Scientist: The target is the [ribosomal protein bS18]-alanine N-acetyltransferase from Saccharospirillum: MKLLPARVDDFNALVILDAEAGPHPWSVMALQQALKESRVWQIEHDGELAGFLVGESVLDESSLLHLAVARAYQGRGLARQALKHWLVQLHRLGQQRCILEVRPSNVPALAVYQGLGFTQIGQRRRYYADGEDAWVMALTL

The starting binder is a nanobody: QVQLVESGGGLVQAGGSLRLSCAASGFTISDGNVYWYRQAPGKEREWVAAIYSRGGKPEYADSVKGRFTISRDNAKNTVYLQMNSLKPEDTAVYYCYVVSDNYYWGQGTQVTVSA

Predicted complex (target, then binder):
């Protein structure tokens, strides 16, 4: 598994990957903007595009905004490996904390985050478009 | 049998309009996120428009924003792409792509815009 900066030319493939990865794909326009701003990292497995993550850093705090694994590559631990690799990079760059929002109903994602040491620090009521709350989780780097 | 069928393509002069349909059979289209893609000869597929099952505003590629409108008619199990002010560079095969529990590509419909 490799974690590499995504390029703007990957846009159309990432839209398809995200659409297939789960029930809540990221906004296509948000993904396009994140690519232009170099906030997207692609997950490569055996030379193939297997997923991506979107992250940003402001001062000493970073946020994981989106993480998707291609349907064909799910269930192989790639999300955990990629996120761990990205968190190591953030630590080396001097970031102090990583924050994310997650649906309580997203049990597989919660298992990954909790397994990496994220803990719930709050919630945002009716955060998602369908009215689901978000748990706010954080990890000290 | 599960199918997506695009229709409504054809030949039109620049400045004209077409309405594409993406009709689903064997599944409920309103449960899915629906994307329109297009592909001109010798080019890769490019995203055109999206409409999401759980709400939010439809989204459009910059090249079509203000000219194209995606909409849904749940009673007909169909998604539409209204294409106005057509340009020769809109010439392509248009595909609808629907993702819910499963994912489906249509077979495509040809749109040709003459100068």
């Amino acid at each position: 598994m490799k974690l590499l900066p995504a390029r703007v030319d990957d846009f159309n493939a990432l839209v398809i990957l995200d659409a297939e990865a789960g029930p809540h794909p990221w906004s296509v326009m948000a993904l396009q903007q994140a690519l232009k701003e170099s906030r997207v990292w692609q997950i490569e497995h055996d030379g193939e595009l297997a997923g991506f993550l979107v992250g940003e850093s402001v001062l000493d705090e970073s946020s994981l905004l989106h993480l998707a694994v291609a349907r064909a590559y799910q269930g192989r631990g790639l999300a955990r490996q990629a996120l761990k690799h990205w968190l190591v990079q953030l630590h080396r760059l001097g970031q102090q904390r990583c924050i994310l929002e997650v649906r309580p109903s997203n049990v597989p994602a919660l298992a990954v985050y909790q397994g990496l040491g994220f803990t719930q620090i709050g919630q945002r009521r009716r955060y998602y478009a369908d009215g689901e709350d978000a748990w706010v989780m954080a990890l000290t780097l | 049998q599960v199918q997506l069928v695009e229709s409504g393509g054809g030949l039109v002069q620049a400045g004209g309009s077409l309405r594409l349909s993406c009709a689903a059979s064997g599944f409920t289209i309103s449960d899915g996120n629906v994307y329109w893609y297009r592909q001109a000869p010798g080019k890769e597929r490019e995203w055109v428009a999206a409409i999401y099952s759980r709400g939010g505003k439809p989204e459009y590629a910059d090249s079509v924003k203000g000219r194209f409108t995606i909409s849904r008619d749940n009673a007909k199990n169909t998604v539409y792409l209204q294409m106005n002010s057509l340009k020769p560079e809109d010439t392509a095969v248009y595909y609808c792509y629907v993702v819910s529990d499963n994912y489906y590509w249509g077979q495509g419909t040809q749109v040709t815009v003459s100068a």

Where do they meet?

Colleague: Mainly along the target's helical stretches from Phe11 to Glu20 and around Val28 and Met29, with the loop from Pro23 to Ser27 between them. Arg71, Arg103, Ala129 and Asp130 also border the site. Numbering runs sequentially along each chain, without an antibody scheme. All structures and outcomes here are computed predictions, untested by experiment.

Scientist: What happens with Tyr52 to Leu, in the binder's CDR2?

Colleague: The tyrosine hydrogen-bonds to the backbone of target Val28. This mutant is predicted to bind far more weakly than the start, with no reliable pose. Leucine has neither the hydroxyl nor the reach, which probably explains the loss.

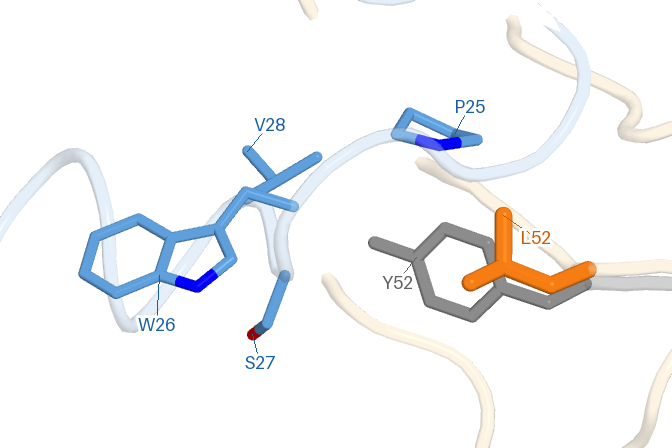
Tyr52 to Leu near target Pro25 to Val28, with the old side chain gray, the new one orange and target residues blue. Only one of the repeated predictions is pictured each time, with dashes for its possible hydrogen bonds; only those that persist from model to model count as bonds in the text.

Scientist: And Tyr35 to Phe in CDR1, with Tyr103 to Asp in CDR3?

Colleague: Tyr35 rests on the target's Val15, Ala19 and Val28, and Tyr103 on its Glu20 and Arg71. The modelled interface deteriorates sharply, leaving the binder's placement uncertain. Aspartate might repel Glu20, or the lost hydroxyl at 35 might matter; the pair can't separate these.

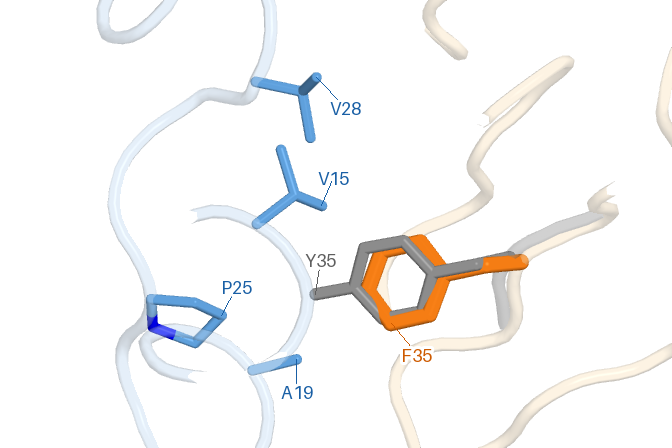
Tyr35 to Phe, overlaid on the earlier pose, with target Val15, Ala19, Pro25 and Val28.

Scientist: What about Glu59 to Lys, in CDR2?

Colleague: Glu59 hydrogen-bonds to target Ser27 and the backbone of Val28 and Met29, and leans on Met29. Predicted binding is much weaker, and no dependable pose emerges. Those target residues sit at the start of a helix, where exposed backbone NH groups suit a carboxylate. Lysine can't accept their hydrogen bonds.

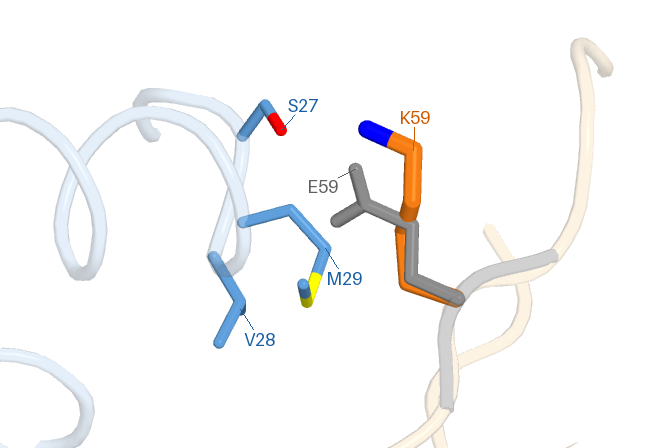
Glu59 to Lys, overlaid on the earlier pose, with target Ser27, Val28 and Met29.

Scientist: Suppose we combine Glu59 to Ser with Val99 to Arg, in CDR3.

Colleague: Glu59 has those same bonds, and Val99 packs against target Ala19. The modelled interface deteriorates badly, with no clear docking position. Serine may be too short to replace glutamate and arginine too bulky beside Ala19, but either could be responsible.

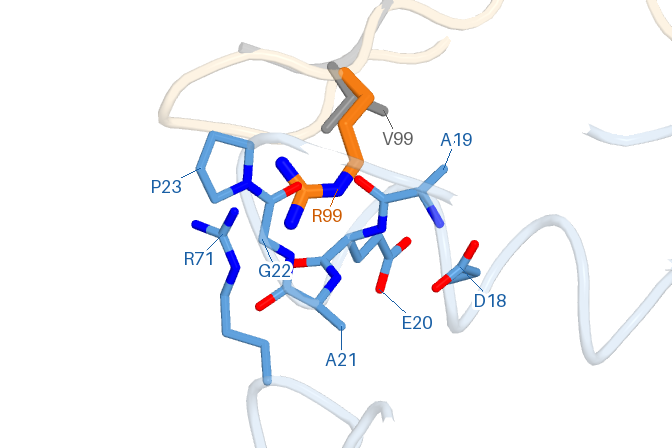
Val99 to Arg, overlaid on the earlier pose, with target Asp18 to Pro23 and Arg71.

Scientist: How does Glu59 to His fare alone?

Colleague: It replaces the carboxylate at target Ser27, Val28 and Met29, and is predicted to bind far more weakly. The pose is unresolved. Histidine can accept a hydrogen bond, but probably can't match two charged oxygens serving several donors.

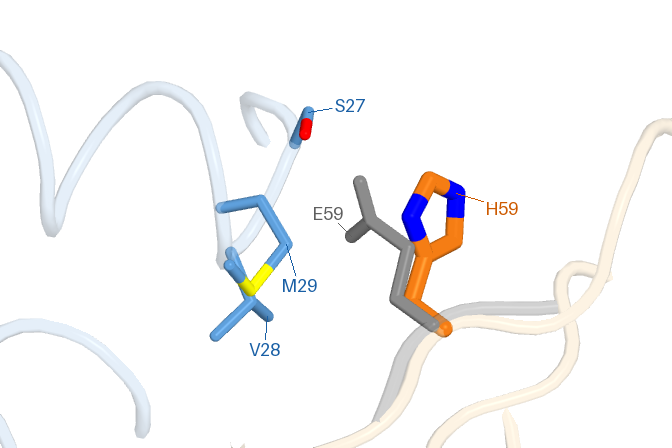
Glu59 to His, overlaid on the earlier pose, with target Ser27, Val28 and Met29.

Scientist: Take Ser100 to Gly and Tyr103 to Pro, both in CDR3.

Colleague: Ser100 only grazes target Arg71, while Tyr103 lies against Glu20 and Arg71. The modelled interface improves, so this mutant becomes the current lead. Gly100 still grazes Arg71, and Pro103 keeps only the Glu20 contact. The contacts don't explain the gain; perhaps glycine and proline together favor a better loop shape.

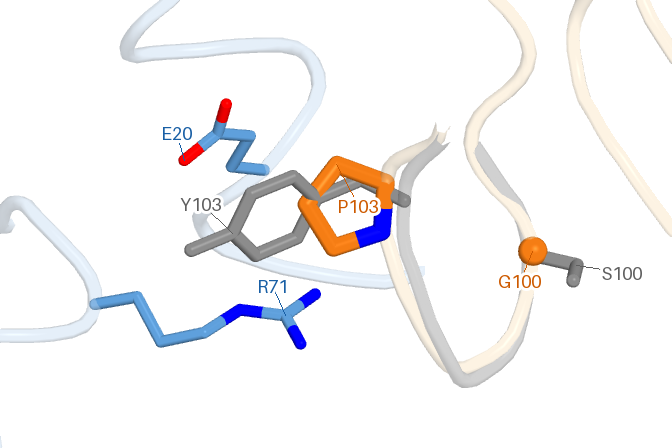
Tyr103 to Pro and Ser100 to Gly, with target Glu20 and Arg71.

Scientist: On that background, what does Tyr35 to Arg do?

Colleague: It removes the ring from target Val15, Ala19 and Val28. The mutant is predicted to bind much more weakly than the current lead and has no trustworthy pose. That nonpolar patch probably offers little to compensate for burying a charge.

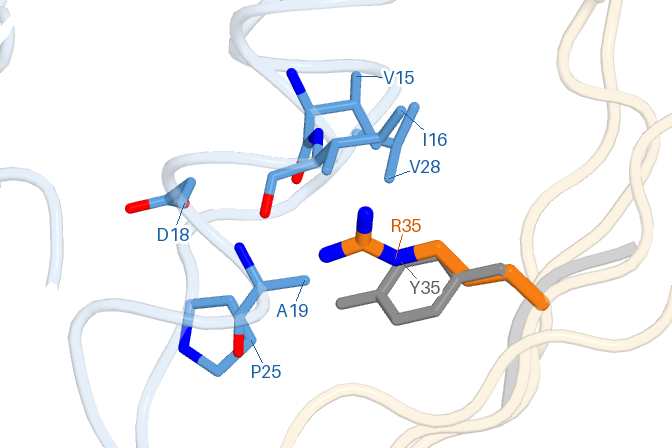
Tyr35 to Arg, overlaid on the earlier pose, with target Val15, Ile16, Ala19 and Val28.

Scientist: And Tyr97 to Asn with Val99 to Tyr, in CDR3?

Colleague: Tyr97 packs against target Ile16 and Glu20 and hydrogen-bonds to Glu20; Val99 sits on Ala19. Here the modelled interface deteriorates severely, and the binder can't be placed with confidence. Asparagine may fall short of Glu20, tyrosine may crowd Ala19, or both.

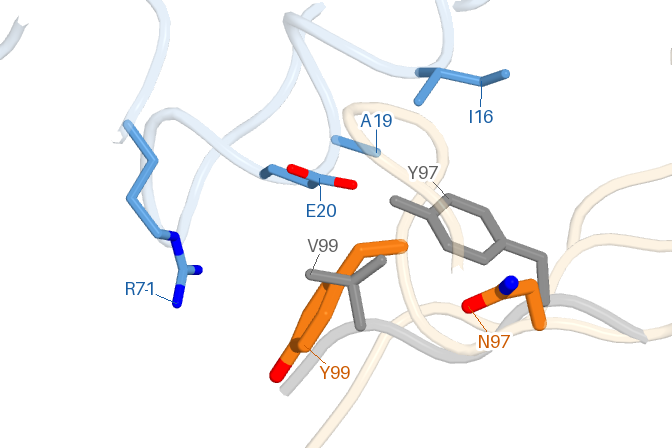
Val99 to Tyr and Tyr97 to Asn, overlaid on the earlier pose, with target Ile16, Ala19, Glu20 and Arg71.

Scientist: What if Tyr97 to Val comes with Gly100 to Ser?

Colleague: Tyr97 spans target Ile16 and Glu20, and Gly100 brushes Arg71. Predicted binding is far weaker. Val97 scarcely reaches Ile16, the Glu20 bond is gone, and Ser100 has no stable contact. The binder's Tyr35 also loses Val28, and its Trp105 loses Ile16. Removing the ring plausibly loosens the neighboring packing, though restoring serine may contribute.

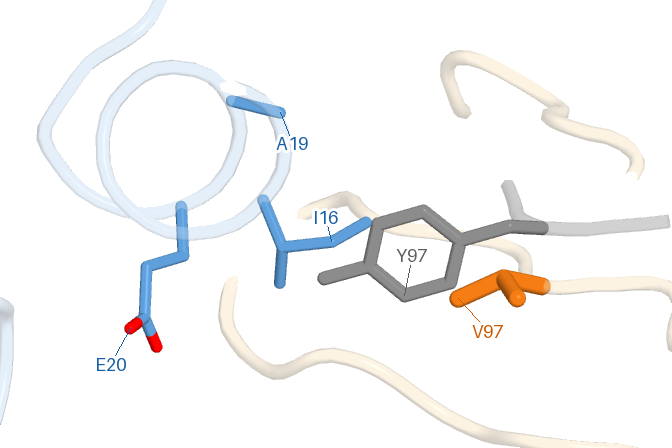
Tyr97 to Val, with target Ile16, Ala19 and Glu20.

Scientist: How about Arg54 to Lys, in CDR2?

Colleague: Arg54 rests on target His24 and forms a salt bridge with Asp130. The modelled interface is about as good as before, and the current lead stays. Lysine keeps His24 but loses the bridge, which therefore seems dispensable. Elsewhere, the binder's Val99 replaces Tyr97 in packing against Glu20, and Tyr97 gains a hydrogen bond to the target's Ile16 backbone.

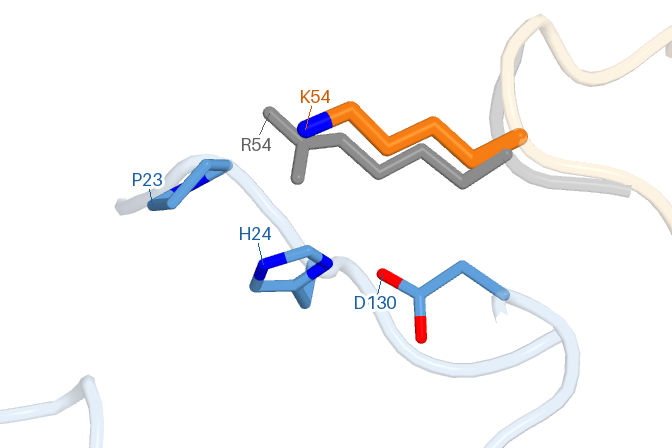
Arg54 to Lys, with target Pro23, His24 and Asp130.

Scientist: What comes of Tyr35 to His together with Tyr52 to Leu?

Colleague: Tyr35 covers target Val15, Ala19 and Val28, and Tyr52 bonds to Val28's backbone. The pair is predicted to bind far more weakly, without a settled pose. Leu52 alone is already very damaging in the starting design, so this says little about histidine at 35.

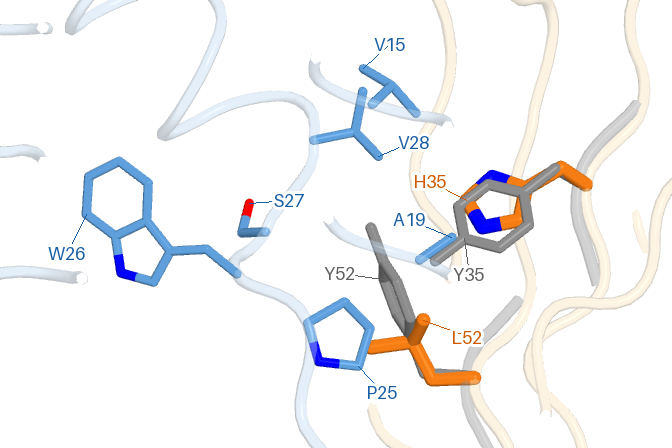
Tyr35 to His and Tyr52 to Leu, overlaid on the earlier pose, with target Val15, Ala19 and Pro25 to Val28.

Scientist: Consider Arg54 to Asp with Asp101 to Arg, in CDR3.

Colleague: Arg54 touches target His24 and pairs with Asp130; Asp101's backbone hydrogen-bonds to Arg71. This mutant is predicted to bind more tightly, and both swaps enter the current lead. Asp54 packs against Asp130 and forms a backbone-to-backbone hydrogen bond with it, while Arg101 retains the Arg71 bond. The binder's Tyr52 gains contact with Pro25, and its Val99 with Glu20. A shorter residue at 54 may let CDR2 settle closer, but neither swap can take sole credit.

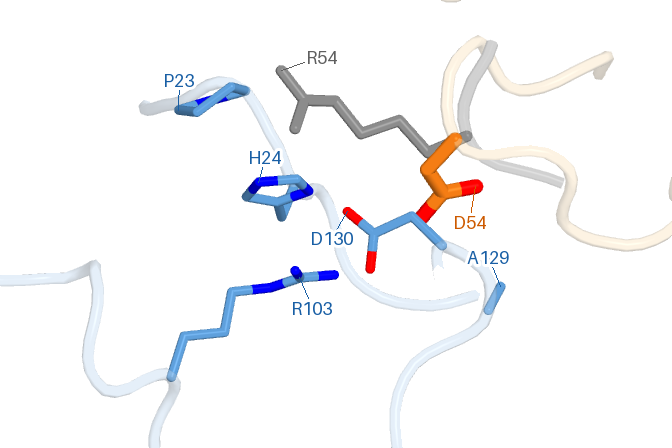
Arg54 to Asp, with target Pro23, His24, Arg103, Ala129 and Asp130.

Scientist: What does Gly56 to Pro do in CDR2?

Colleague: Gly56 just brushes target Ala129. With proline, the modelled interface deteriorates. That light contact persists, but the binder's Asp54 loses its backbone bond to target Asp130, and their negative charges sit close together. Proline's restricted backbone may bend the loop unfavorably.

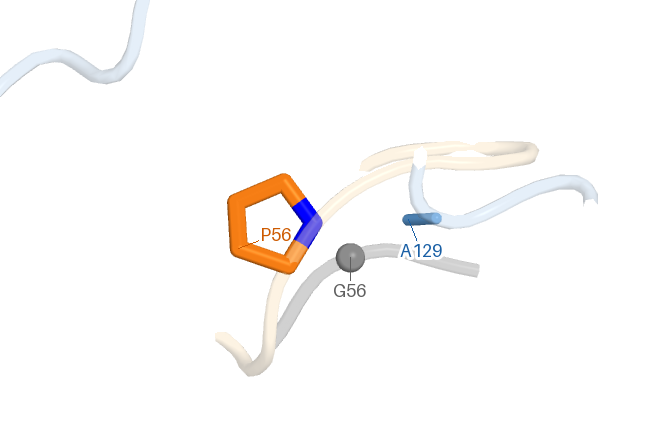
Gly56 to Pro, with target Ala129.

Scientist: And Pro103 to His, in the binder's CDR3?

Colleague: Pro103 lies against target Glu20. The mutant is predicted to bind more weakly. Histidine touches Glu20 too, so the contacts offer no explanation; proline may help by restraining the loop.

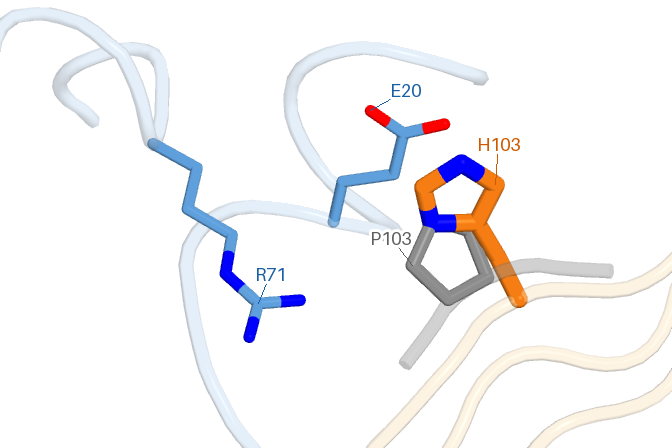
Pro103 to His, with target Glu20 and Arg71.

Scientist: What about Gly55 to Ser, in CDR2?

Colleague: Gly55 makes only glancing contact with target Ala129. Predicted binding is essentially unchanged, so the current lead keeps glycine. Serine grazes Ala129 likewise, while the binder's Asp54 loses both its packing and its backbone bond with Asp130. Losing that bond alone thus seems insufficient to explain the Pro56 result.

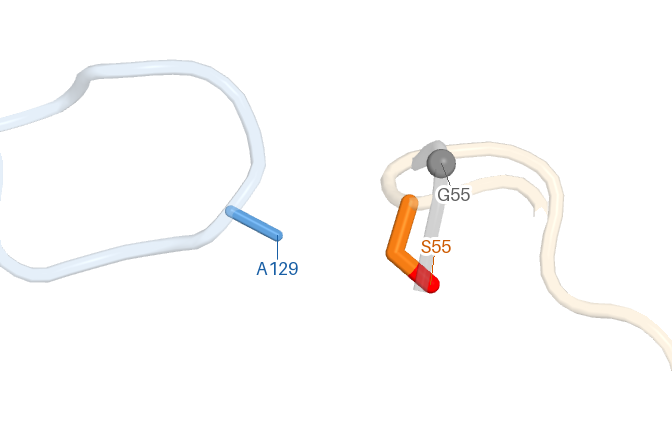
Gly55 to Ser, with target Ala129.

Scientist: And Gly55 to Met paired with Glu59 to Phe?

Colleague: Gly55 skims target Ala129, while Glu59 bonds to Ser27 and the backbone of Val28 and Met29. The modelled interface deteriorates greatly, with no credible pose. Phenylalanine can't make those bonds, which fits the other swaps at 59, though methionine's share is unknown.

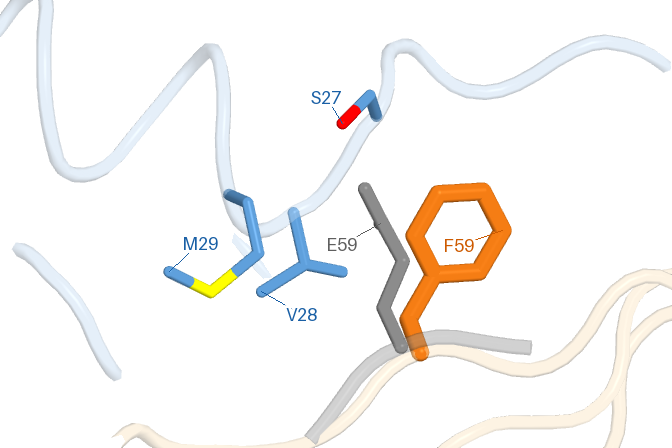
Glu59 to Phe, overlaid on the earlier pose, with target Ser27, Val28 and Met29.

Scientist: How does Gly56 to Lys turn out?

Colleague: The glycine has only its faint contact with target Ala129. This mutant is predicted to bind more tightly and becomes the current lead. Lys56 hydrogen-bonds to the target's Pro25 backbone, and the binder's Asp54 gains a hydrogen bond to His24. Lysine's long, flexible side chain probably reaches a backbone carbonyl without constraining the loop as proline would.

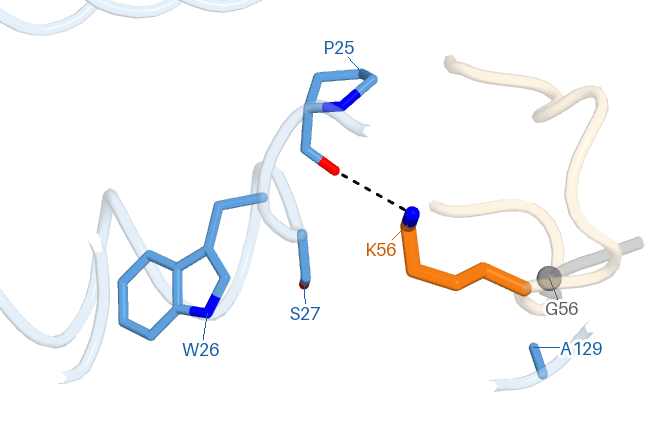
Gly56 to Lys, with target Pro25, Trp26, Ser27 and Ala129.

Scientist: Which design comes out best overall?

Colleague: That one, carrying Arg54 to Asp, Gly56 to Lys, Ser100 to Gly, Asp101 to Arg and Tyr103 to Pro. It is predicted to bind far more tightly than the start, with a confidently modelled interface: QVQLVESGGGLVQAGGSLRLSCAASGFTISDGNVYWYRQAPGKEREWVAAIYSDGKKPEYADSVKGRFTISRDNAKNTVYLQMNSLKPEDTAVYYCYVVGRNPYWGQGTQVTVSA

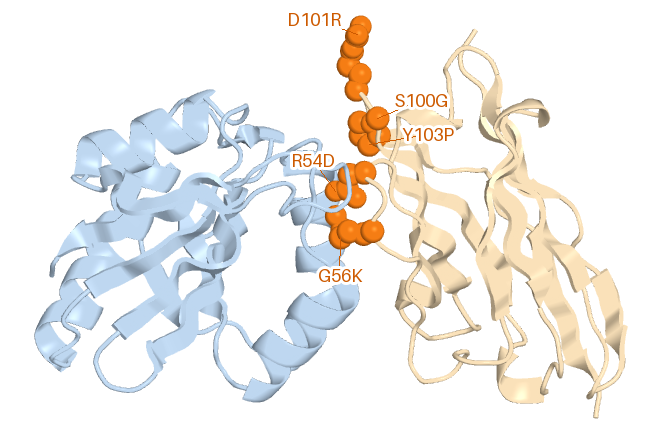
The final complex, with the target pale blue, the binder pale orange and side chains that differ from the start as orange spheres.

Scientist: So what does this target want from a binder?

Colleague: The predictions favor aromatic cover for its helices: binder Tyr35 on Val15 and Ala19, and Tyr97 on Ile16 with a hydrogen bond to Glu20. Compact Val99 sits on Ala19, although larger residues there, like replacements for Tyr97, appear only in paired swaps. The framework's Tyr37, Arg45, Trp47 and Trp105 add contacts around target Phe11, Asn12, Ile16, Val28 and Met29, but are never varied.

Around the target's Pro23 to Met29, they favor well-placed hydrogen-bonding groups: the binder's Glu59 carboxylate at the helix start, Tyr52 at the Val28 backbone and Lys56 at the Pro25 backbone. In the best design, binder Asp54 also bonds to His24 and forms a salt bridge with target Arg103. It is favored together with Arg101, as Gly100 is with Pro103.

The predictions argue against replacing the binder's Glu59, and against leucine at 52, arginine at 35, proline at 56 or histidine at 103. They favor keeping the central tyrosines and glutamate while adjusting the loop positions around them.